# Side-chain requirements of a minibinder for an ester cyclase

The starting design was a 63-residue minibinder that rested its second and third helices, and the loop between them, against an ester cyclase from Streptomycetaceae bacterium NBC_01309. All structures and binding outcomes described here were computed rather than measured.

Target sequence, possibly one domain of the protein: MHEFPTENFDLLTRHQTAENAHDLDATLTTLAEDCVFHDLASGRRWDGHAGATEYYQTWWAAFDHQVASERLHFASPHIVIAETRWVGRHVGKYWGIAPTGRAIDVPVVIFVTFRDGLMAEERFSWDRASLLAQLDCSPGFWGQR

Starting binder sequence: MNYKGLTREQMIAEVERKAKQIGDPEKRREYIDRRITALDLFPGVDSEFFMRNADDMLKKYLQ

The two are predicted to dock like this:
């Protein structure tokens, strides 16, 4: 059977559960030692568990948010493409922007690669201008850095 | 049973029914809870895919 493996779906379930609990240790157990997080909107890349730690701590410090997966597309036995929404509130400093308390609801397409029973890569496709508009900030802010 | 087009409630009911095959009550609860968690996280998941994965996971609990 060439369908998306049960083990990878169970792993995705465990990962998103830990991630939405903002439980760093549990989240890291689902990630390959050499995992990659790649934000396609900004071009930022984080490597390994140290990189993932920086990624999650940055986001969780700024936003009290949850990730909701609306649709899963099983591109291969090793790749899922998730149509997600990141929903929550702006509660801490983000790119120099003091907490606004404003709600966020951002569509993010995530390409997730699995390898050897762990998550090896997440690539994020999203519109930075939409997030900044929700925070009532100029769309050009990100380009100045 | 035909897995196509099942609602969340129908999928949970089927999972609970099949989970009765798991003799260890702690493992049975774990199996059910993980399936419910997956439906909560992925509410748009295709019912046929979800149920096939639930059946595959059940086999691991029955070894």
């Amino acid at each position: 059977m060439h369908e998306f493996p049960t083990e990878n779906f169970d792993l995705l379930t465990r990962h998103q559960t830990a991630e939405n609990a903002h439980d760093l240790d549990a989240t890291l157990t689902t990630l390959a030692e050499d995992c990659v997080f790649h934000d396609l909107a900004s071009g930022r890349r984080w490597d390994g568990h140290a990189g993932a730690t920086e990624y999650y701590q940055t986001w969780w410090a700024a936003f009290d948010h949850q990730v909701a997966s609306e649709r899963l597309h099983f591109a291969s036995p090793h790749i899922v493409i998730a149509e997600t929404r990141w929903v929550g509130r702006h509660v801490g400093k983000y790119w120099g922007i003091a907490p606004t308390g404003r709600a966020i609801d951002v569509p993010v397409v995530i390409f997730v690669t699995f390898r050897d029973g762990l998550m090896a890569e997440e690539r994020f496709s999203w519109d930075r201008a939409s997030l900044l508009a929700q925070l009532d900030c100029s769309p050009g802010f990100w380009g100045q850095r | 049973m035909n897995y196509k087009g099942l609602t969340r409630e129908q999928m949970i009911a089927e999972v609970e029914r099949k989970a009765k095959q798991i003799g260890d009550p702690e493992k049975r609860r774990e199996y059910i809870d993980r399936r419910i968690t997956a439906l909560d996280l992925f509410p748009g998941v295709d019912s046929e895919f979800f149920m096939r994965n639930a059946d595959d996971m059940l086999k691991k609990y029955l070894q």

The site comprised a helix near the target's N-terminus, the loop preceding it and neighbouring strand residues. Binder F42 lay between that helix and target S69 and L72, while binder A38, F49 and N53 gathered around target F9. At the margin, binder R35, R52 and K60 formed salt bridges with target D10, E3 and E7, respectively.

Each round edited the template, meaning the best design so far. Below, target residues are always labelled as such, and all others belong to the binder.

## The loop and its flanking helices

Round 1 made F42→D, replacing a ring that contacted target F9, L12, T13, Q16, S69 and L72. Predicted affinity was far lower, and the template was kept. The variant could not be placed reliably on the target, probably because a short, charged aspartate neither fills a largely nonpolar hollow nor tolerates burial there.

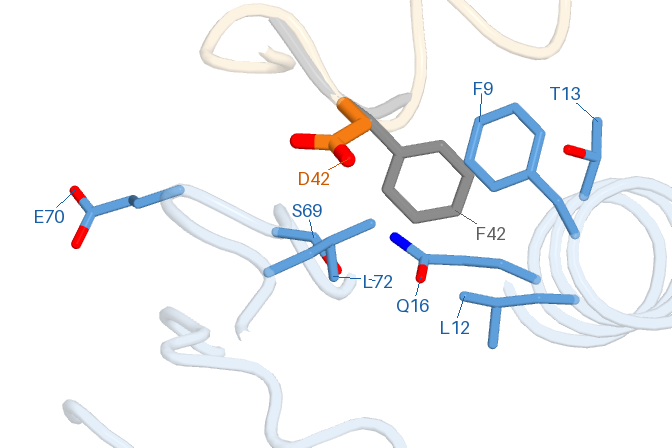
F42→D among target F9, L12, T13, Q16, S69 and L72, with the old side chain gray, the new one orange and target residues blue. In every panel, a dashed line is a polar contact in that particular model; the description keeps to bonds found in a majority of the models.

Round 2 introduced R34→I + N53→F. R34 had grazed target D10 and T13, while N53 had hydrogen-bonded to target T6 and rested against target F9. The variant ranked higher and became the template. I34 remained peripheral, but F53 reached target F4 and F74 as well as target T6 and F9, with a backbone hydrogen bond to the threonine. Broader nonpolar coverage plausibly outweighed the contacts lost by F49 and D56, although the edits were not separated.

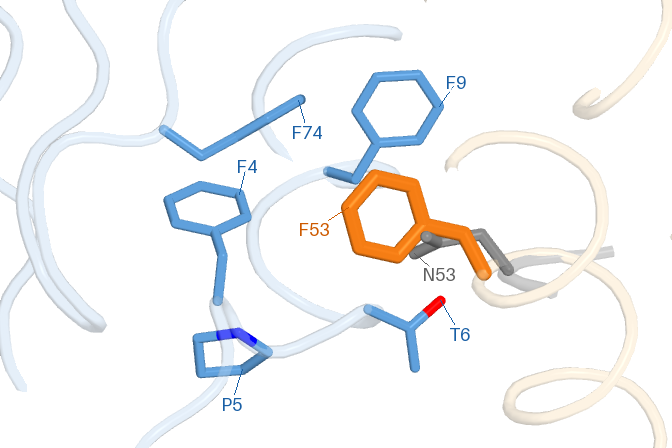
N53→F beside target F4, P5, T6, F9 and F74.

In round 3, L41→N + M57→Y altered a leucine lying against target T13 and Q16 and a methionine lying against target T6, E7 and D10. This was a much poorer predicted binder, and neither edit was retained. No dependable complex emerged. Lost leucine packing, crowding by the rigid tyrosine, or their combination could have been responsible.

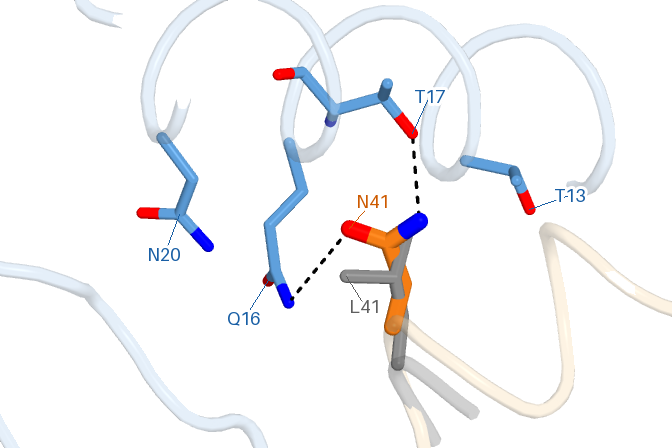
L41→N near target T13, Q16, T17 and N20.

## The third helix and the target's aromatic patch

Round 4 combined P43→H + F49→Y + F53→I. P43 had brushed target S69, F49 had leaned on target F74, and F53 had covered target F4, T6, F9 and F74. The design ranked far lower and was discarded. Its position on the target was uncertain, so no contact singled out a responsible edit.

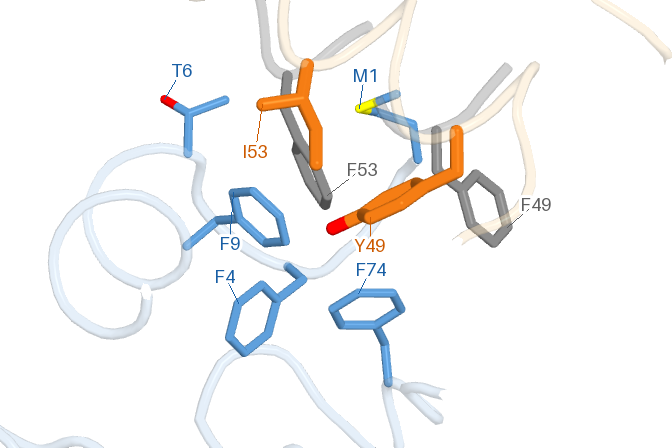
F49→Y + F53→I with target M1, F4, T6, F9 and F74.

Round 5 made F53→I alone, removing the same ring from the target's cluster of phenylalanines. Predicted affinity was essentially unchanged, and F53 stayed. Isoleucine reached only target T6 and F9, but F49 recovered its contacts with target F4 and F9, and D56 its hydrogen bond to target T6. Neighbours thus appeared to compensate for a smaller hydrophobic residue.

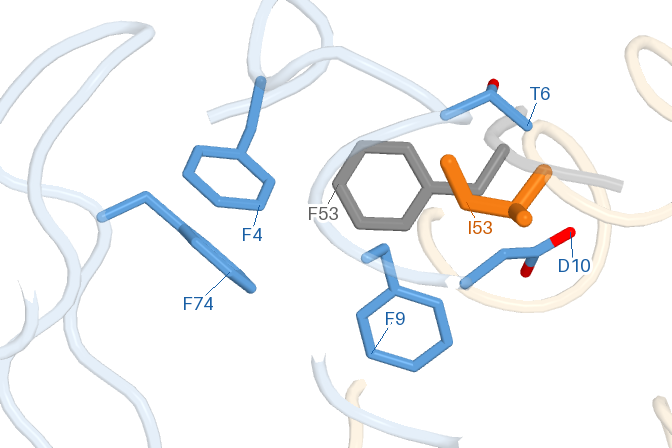
F53→I beside target F4, T6, F9, D10 and F74.

Round 6 applied F49→Y to the ring resting on target F74. The result was a better predicted binder and the new template. Y49 kept that contact and F50 now met target F9, but the hydroxyl showed no hydrogen bond to the target, leaving the gain only partly explained. Since neither F49→Y nor F53→I was harmful alone, the loss in round 4 probably arose from P43→H or from the combination.

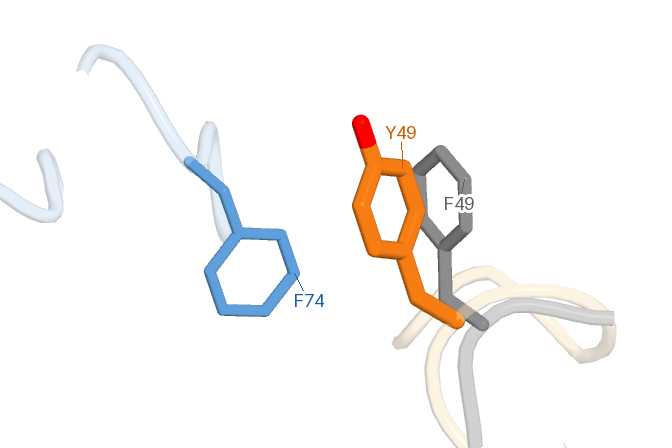
F49→Y next to target F74.

Round 7 brought together I34→H + V45→I + F53→Q. I34 had lightly touched target D10 and T13, V45 had contacted target F74, and F53 had spanned target T6 and the aromatic patch. Predicted affinity was lower, so the template stood. H34 grazed target T13, I45 shifted to target F9, and Q53 retained only target T6. Y49 gained a hydrogen bond to the backbone of target F4, but this may not have repaid the lost nonpolar coverage at position 53.

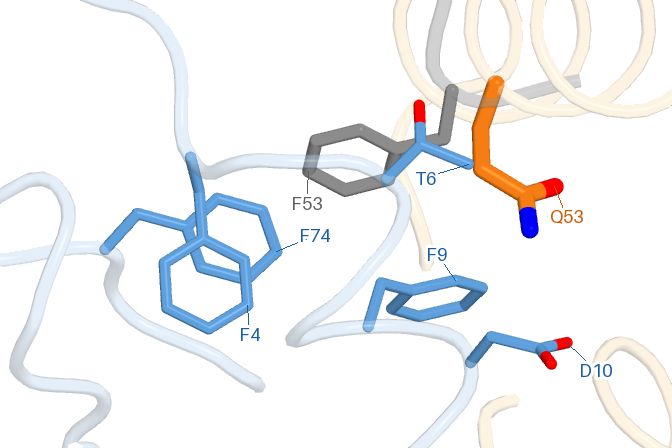
F53→Q with target F4, T6, F9, D10 and F74.

## The polar face of the target helix

Round 8 isolated I34→H, at a position that had only skimmed target D10 and T13. The variant ranked about level with the template, which kept I34. Histidine made glancing contact with target T13. Elsewhere, T37 and A38 lost their packing against that residue, while G44 gained a backbone hydrogen bond with target E70. This tolerance suggested that the decline in round 7 involved position 45 or 53.

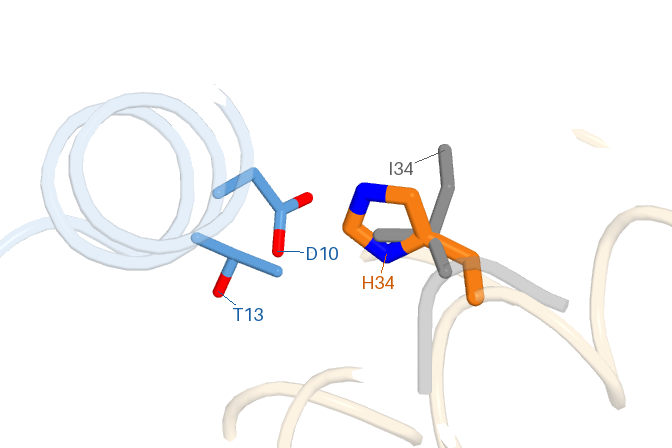
I34→H near target D10 and T13.

The edits of round 9 were R35→E + D56→N + K60→L. R35 and K60 had formed salt bridges with target D10 and E7, and D56 had lain against target T6. Predicted affinity was much lower, and the edits were dropped. No binding arrangement could be assigned with confidence. Removing both positive charges while placing a glutamate near target D10 may have caused repulsion from this acidic surface, though the individual contributions were unresolved.

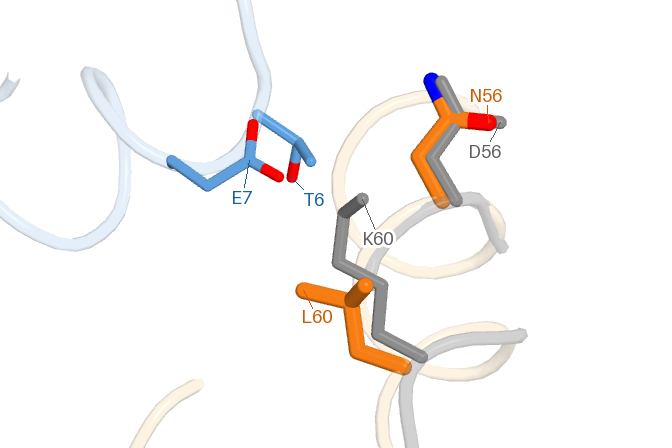
D56→N + K60→L beside target T6 and E7.

Round 10 made R35→L + I36→E + L41→N. R35 had paired with target D10, I36 had no consistent target contact, and L41 had rested on target T13 and Q16. This design ranked higher and took over as the template. Neither L35 nor E36 engaged the target steadily, whereas N41 hydrogen-bonded to target Q16 and T17. Y49 also formed hydrogen bonds to the backbone of target F4 and P5, although T37, A38 and F50 lost some packing.

An amide, able both to donate and to accept hydrogen bonds, plausibly suited this polar stretch, but the gain belonged to the edits jointly. The R35 salt bridge was dispensable here, and the loss in round 3 now seemed to reflect M57→Y or the different sequence context.

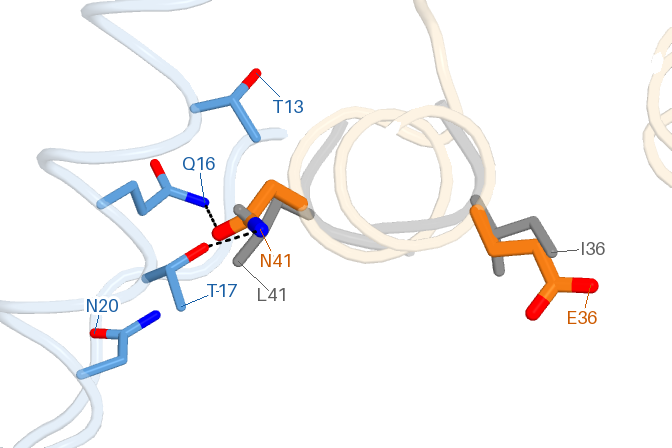
I36→E + L41→N, shown with target T13, Q16, T17 and N20.

## Around target F9

Round 11 made A38→I, enlarging a methyl group that sat against target F9. The variant was a far poorer predicted binder and was set aside. It had no well-defined bound position. Alanine probably allowed the helices to approach closely, leaving too little room for a bulky, β-branched side chain.

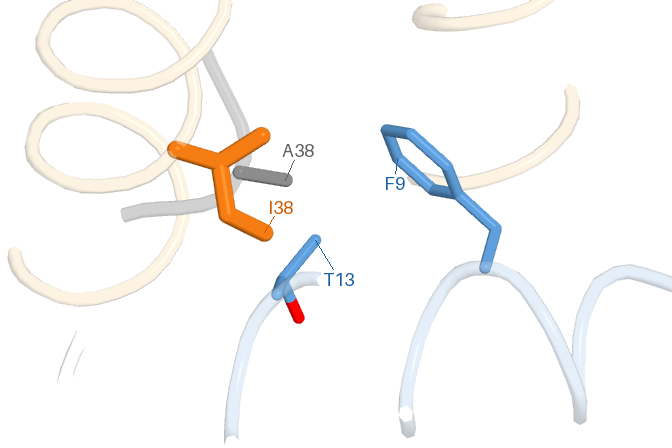
A38→I beside target F9 and T13.

Round 12 introduced V45→M + Y49→V + R52→H. V45 had contacted target F9, and R52 by now only brushed target M1 and T6. Y49 had packed against target F4, T6, F9 and F74 while bonding to the target backbone. The design ranked far below the template, which was retained. No reliable complex was obtained. Valine has neither the reach nor the hydroxyl of tyrosine, making Y49→V a likely contributor, although it was not tested alone.

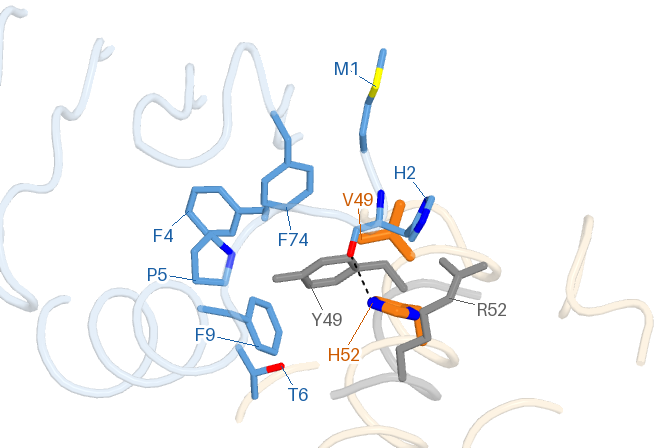
Y49→V + R52→H with target M1, F4, P5, T6, F9 and F74.

In round 13, F53→Y added a hydroxyl to a ring that now lay against target T6, F9 and D10. Predicted affinity stayed about the same, and F53 remained. Tyrosine preserved those contacts and added a hydrogen bond to target D10. That bond may have done little more than replace the bonds both groups would otherwise make with water.

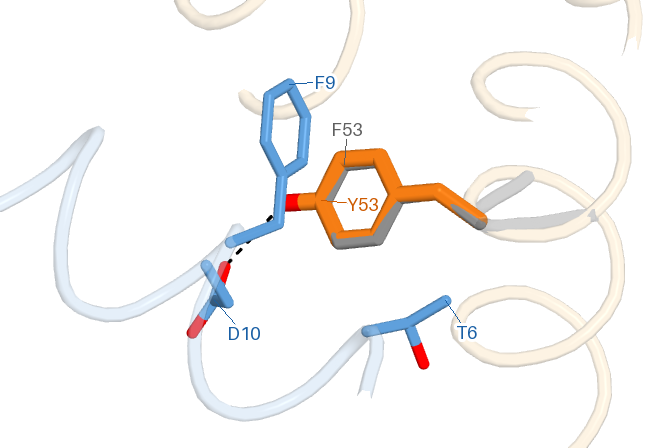
F53→Y beside target T6, F9 and D10.

## The second helix and the pocket beside target Q16

Round 14 applied I34→T to a side chain in faint contact with target D10. The variant was a comparable predicted binder, leaving the template unchanged. Threonine made no persistent contact with the target. Together with the histidine result, this suggested that position 34 contributed little directly, and that N53→F was the likelier source of the gain in round 2.

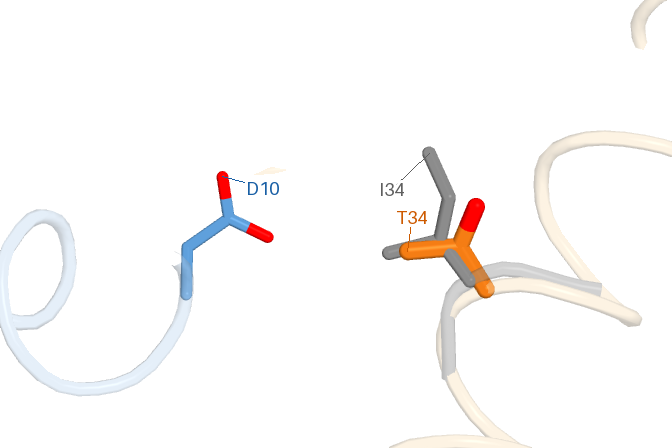
I34→T near target D10.

Round 15 paired N41→D + F53→L. N41 had hydrogen-bonded to target Q16 and T17, and F53 had covered target T6, F9 and D10. Predicted affinity was far lower, and neither edit was carried forward. The binder's placement became uncertain. Aspartate adds a charge and lacks the amide's hydrogen-bond donor, which could have disrupted the polar contacts. The earlier tolerance of isoleucine at position 53 also pointed toward N41→D, but that involved another template, and leucine could not be cleared.

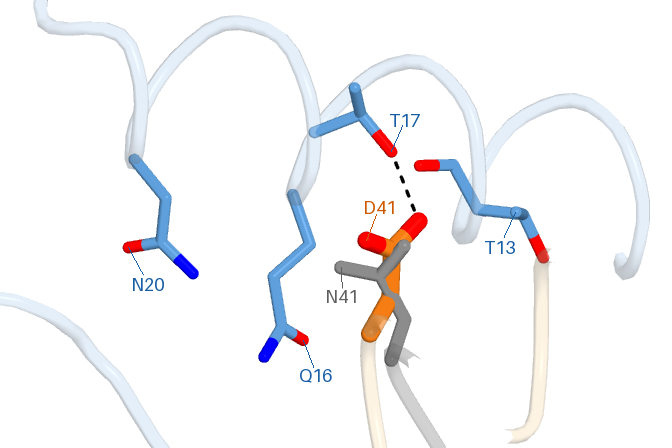
N41→D with target T13, Q16, T17 and N20.

Round 16 made F42→Y in the pocket lined by target F9, L12, T13, Q16, S69 and L72. The variant ranked lower, and F42 was kept. Tyrosine maintained the same packing partners and hydrogen-bonded to the backbone of target L12, while N41 gained a bond to the backbone of target T13. The contacts alone therefore did not explain the decline; burying the hydroxyl may have cost more than these bonds returned.

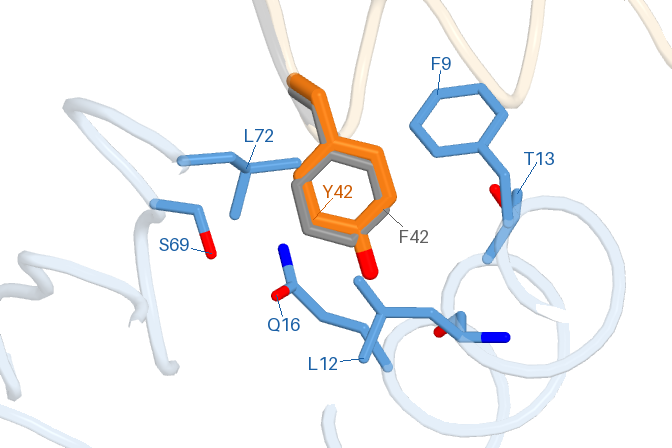
F42→Y among target F9, L12, T13, Q16, S69 and L72.

## The interface as a whole

The best design was the template established in round 10, carrying R34→I + R35→L + I36→E + L41→N + F49→Y + N53→F. It was a far better predicted binder than the starting design, and its interface was modelled with confidence.

Final binder sequence: MNYKGLTREQMIAEVERKAKQIGDPEKRREYIDILETALDNFPGVDSEYFMRFADDMLKKYLQ

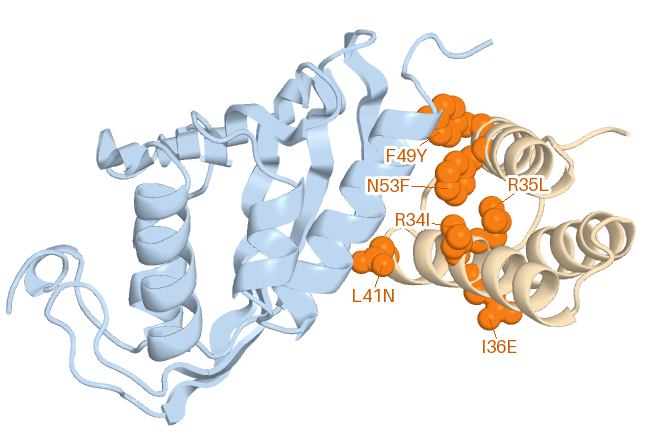
The final complex, with the target pale blue, the binder pale orange and side chains that differ from the start shown as orange spheres.

The predictions favored a closely fitted hydrophobic centre around target F9. This meant phenylalanine at binder position 42, a small alanine at 38, and a tyrosine at 49 able to cover the aromatic patch and reach the target backbone. Position 53 suited a residue with ample nonpolar surface, with isoleucine and tyrosine each matching phenylalanine in the template where it was tried. V45 added packing, while the polar edges were met by N41 at target Q16 and T17 and by D56 at target T6, although none of these positions was varied alone. Position 34 was permissive.

The predictions most clearly disfavored a negative charge or a hydroxyl at position 42 and added bulk at 38. Less certainly, because the edits came in groups, they disfavored aspartate at 41, histidine at 43, valine at 49, glutamine at 53, tyrosine at 57 and an acidic residue facing target D10. An extra hydrogen bond did not by itself ensure higher predicted affinity.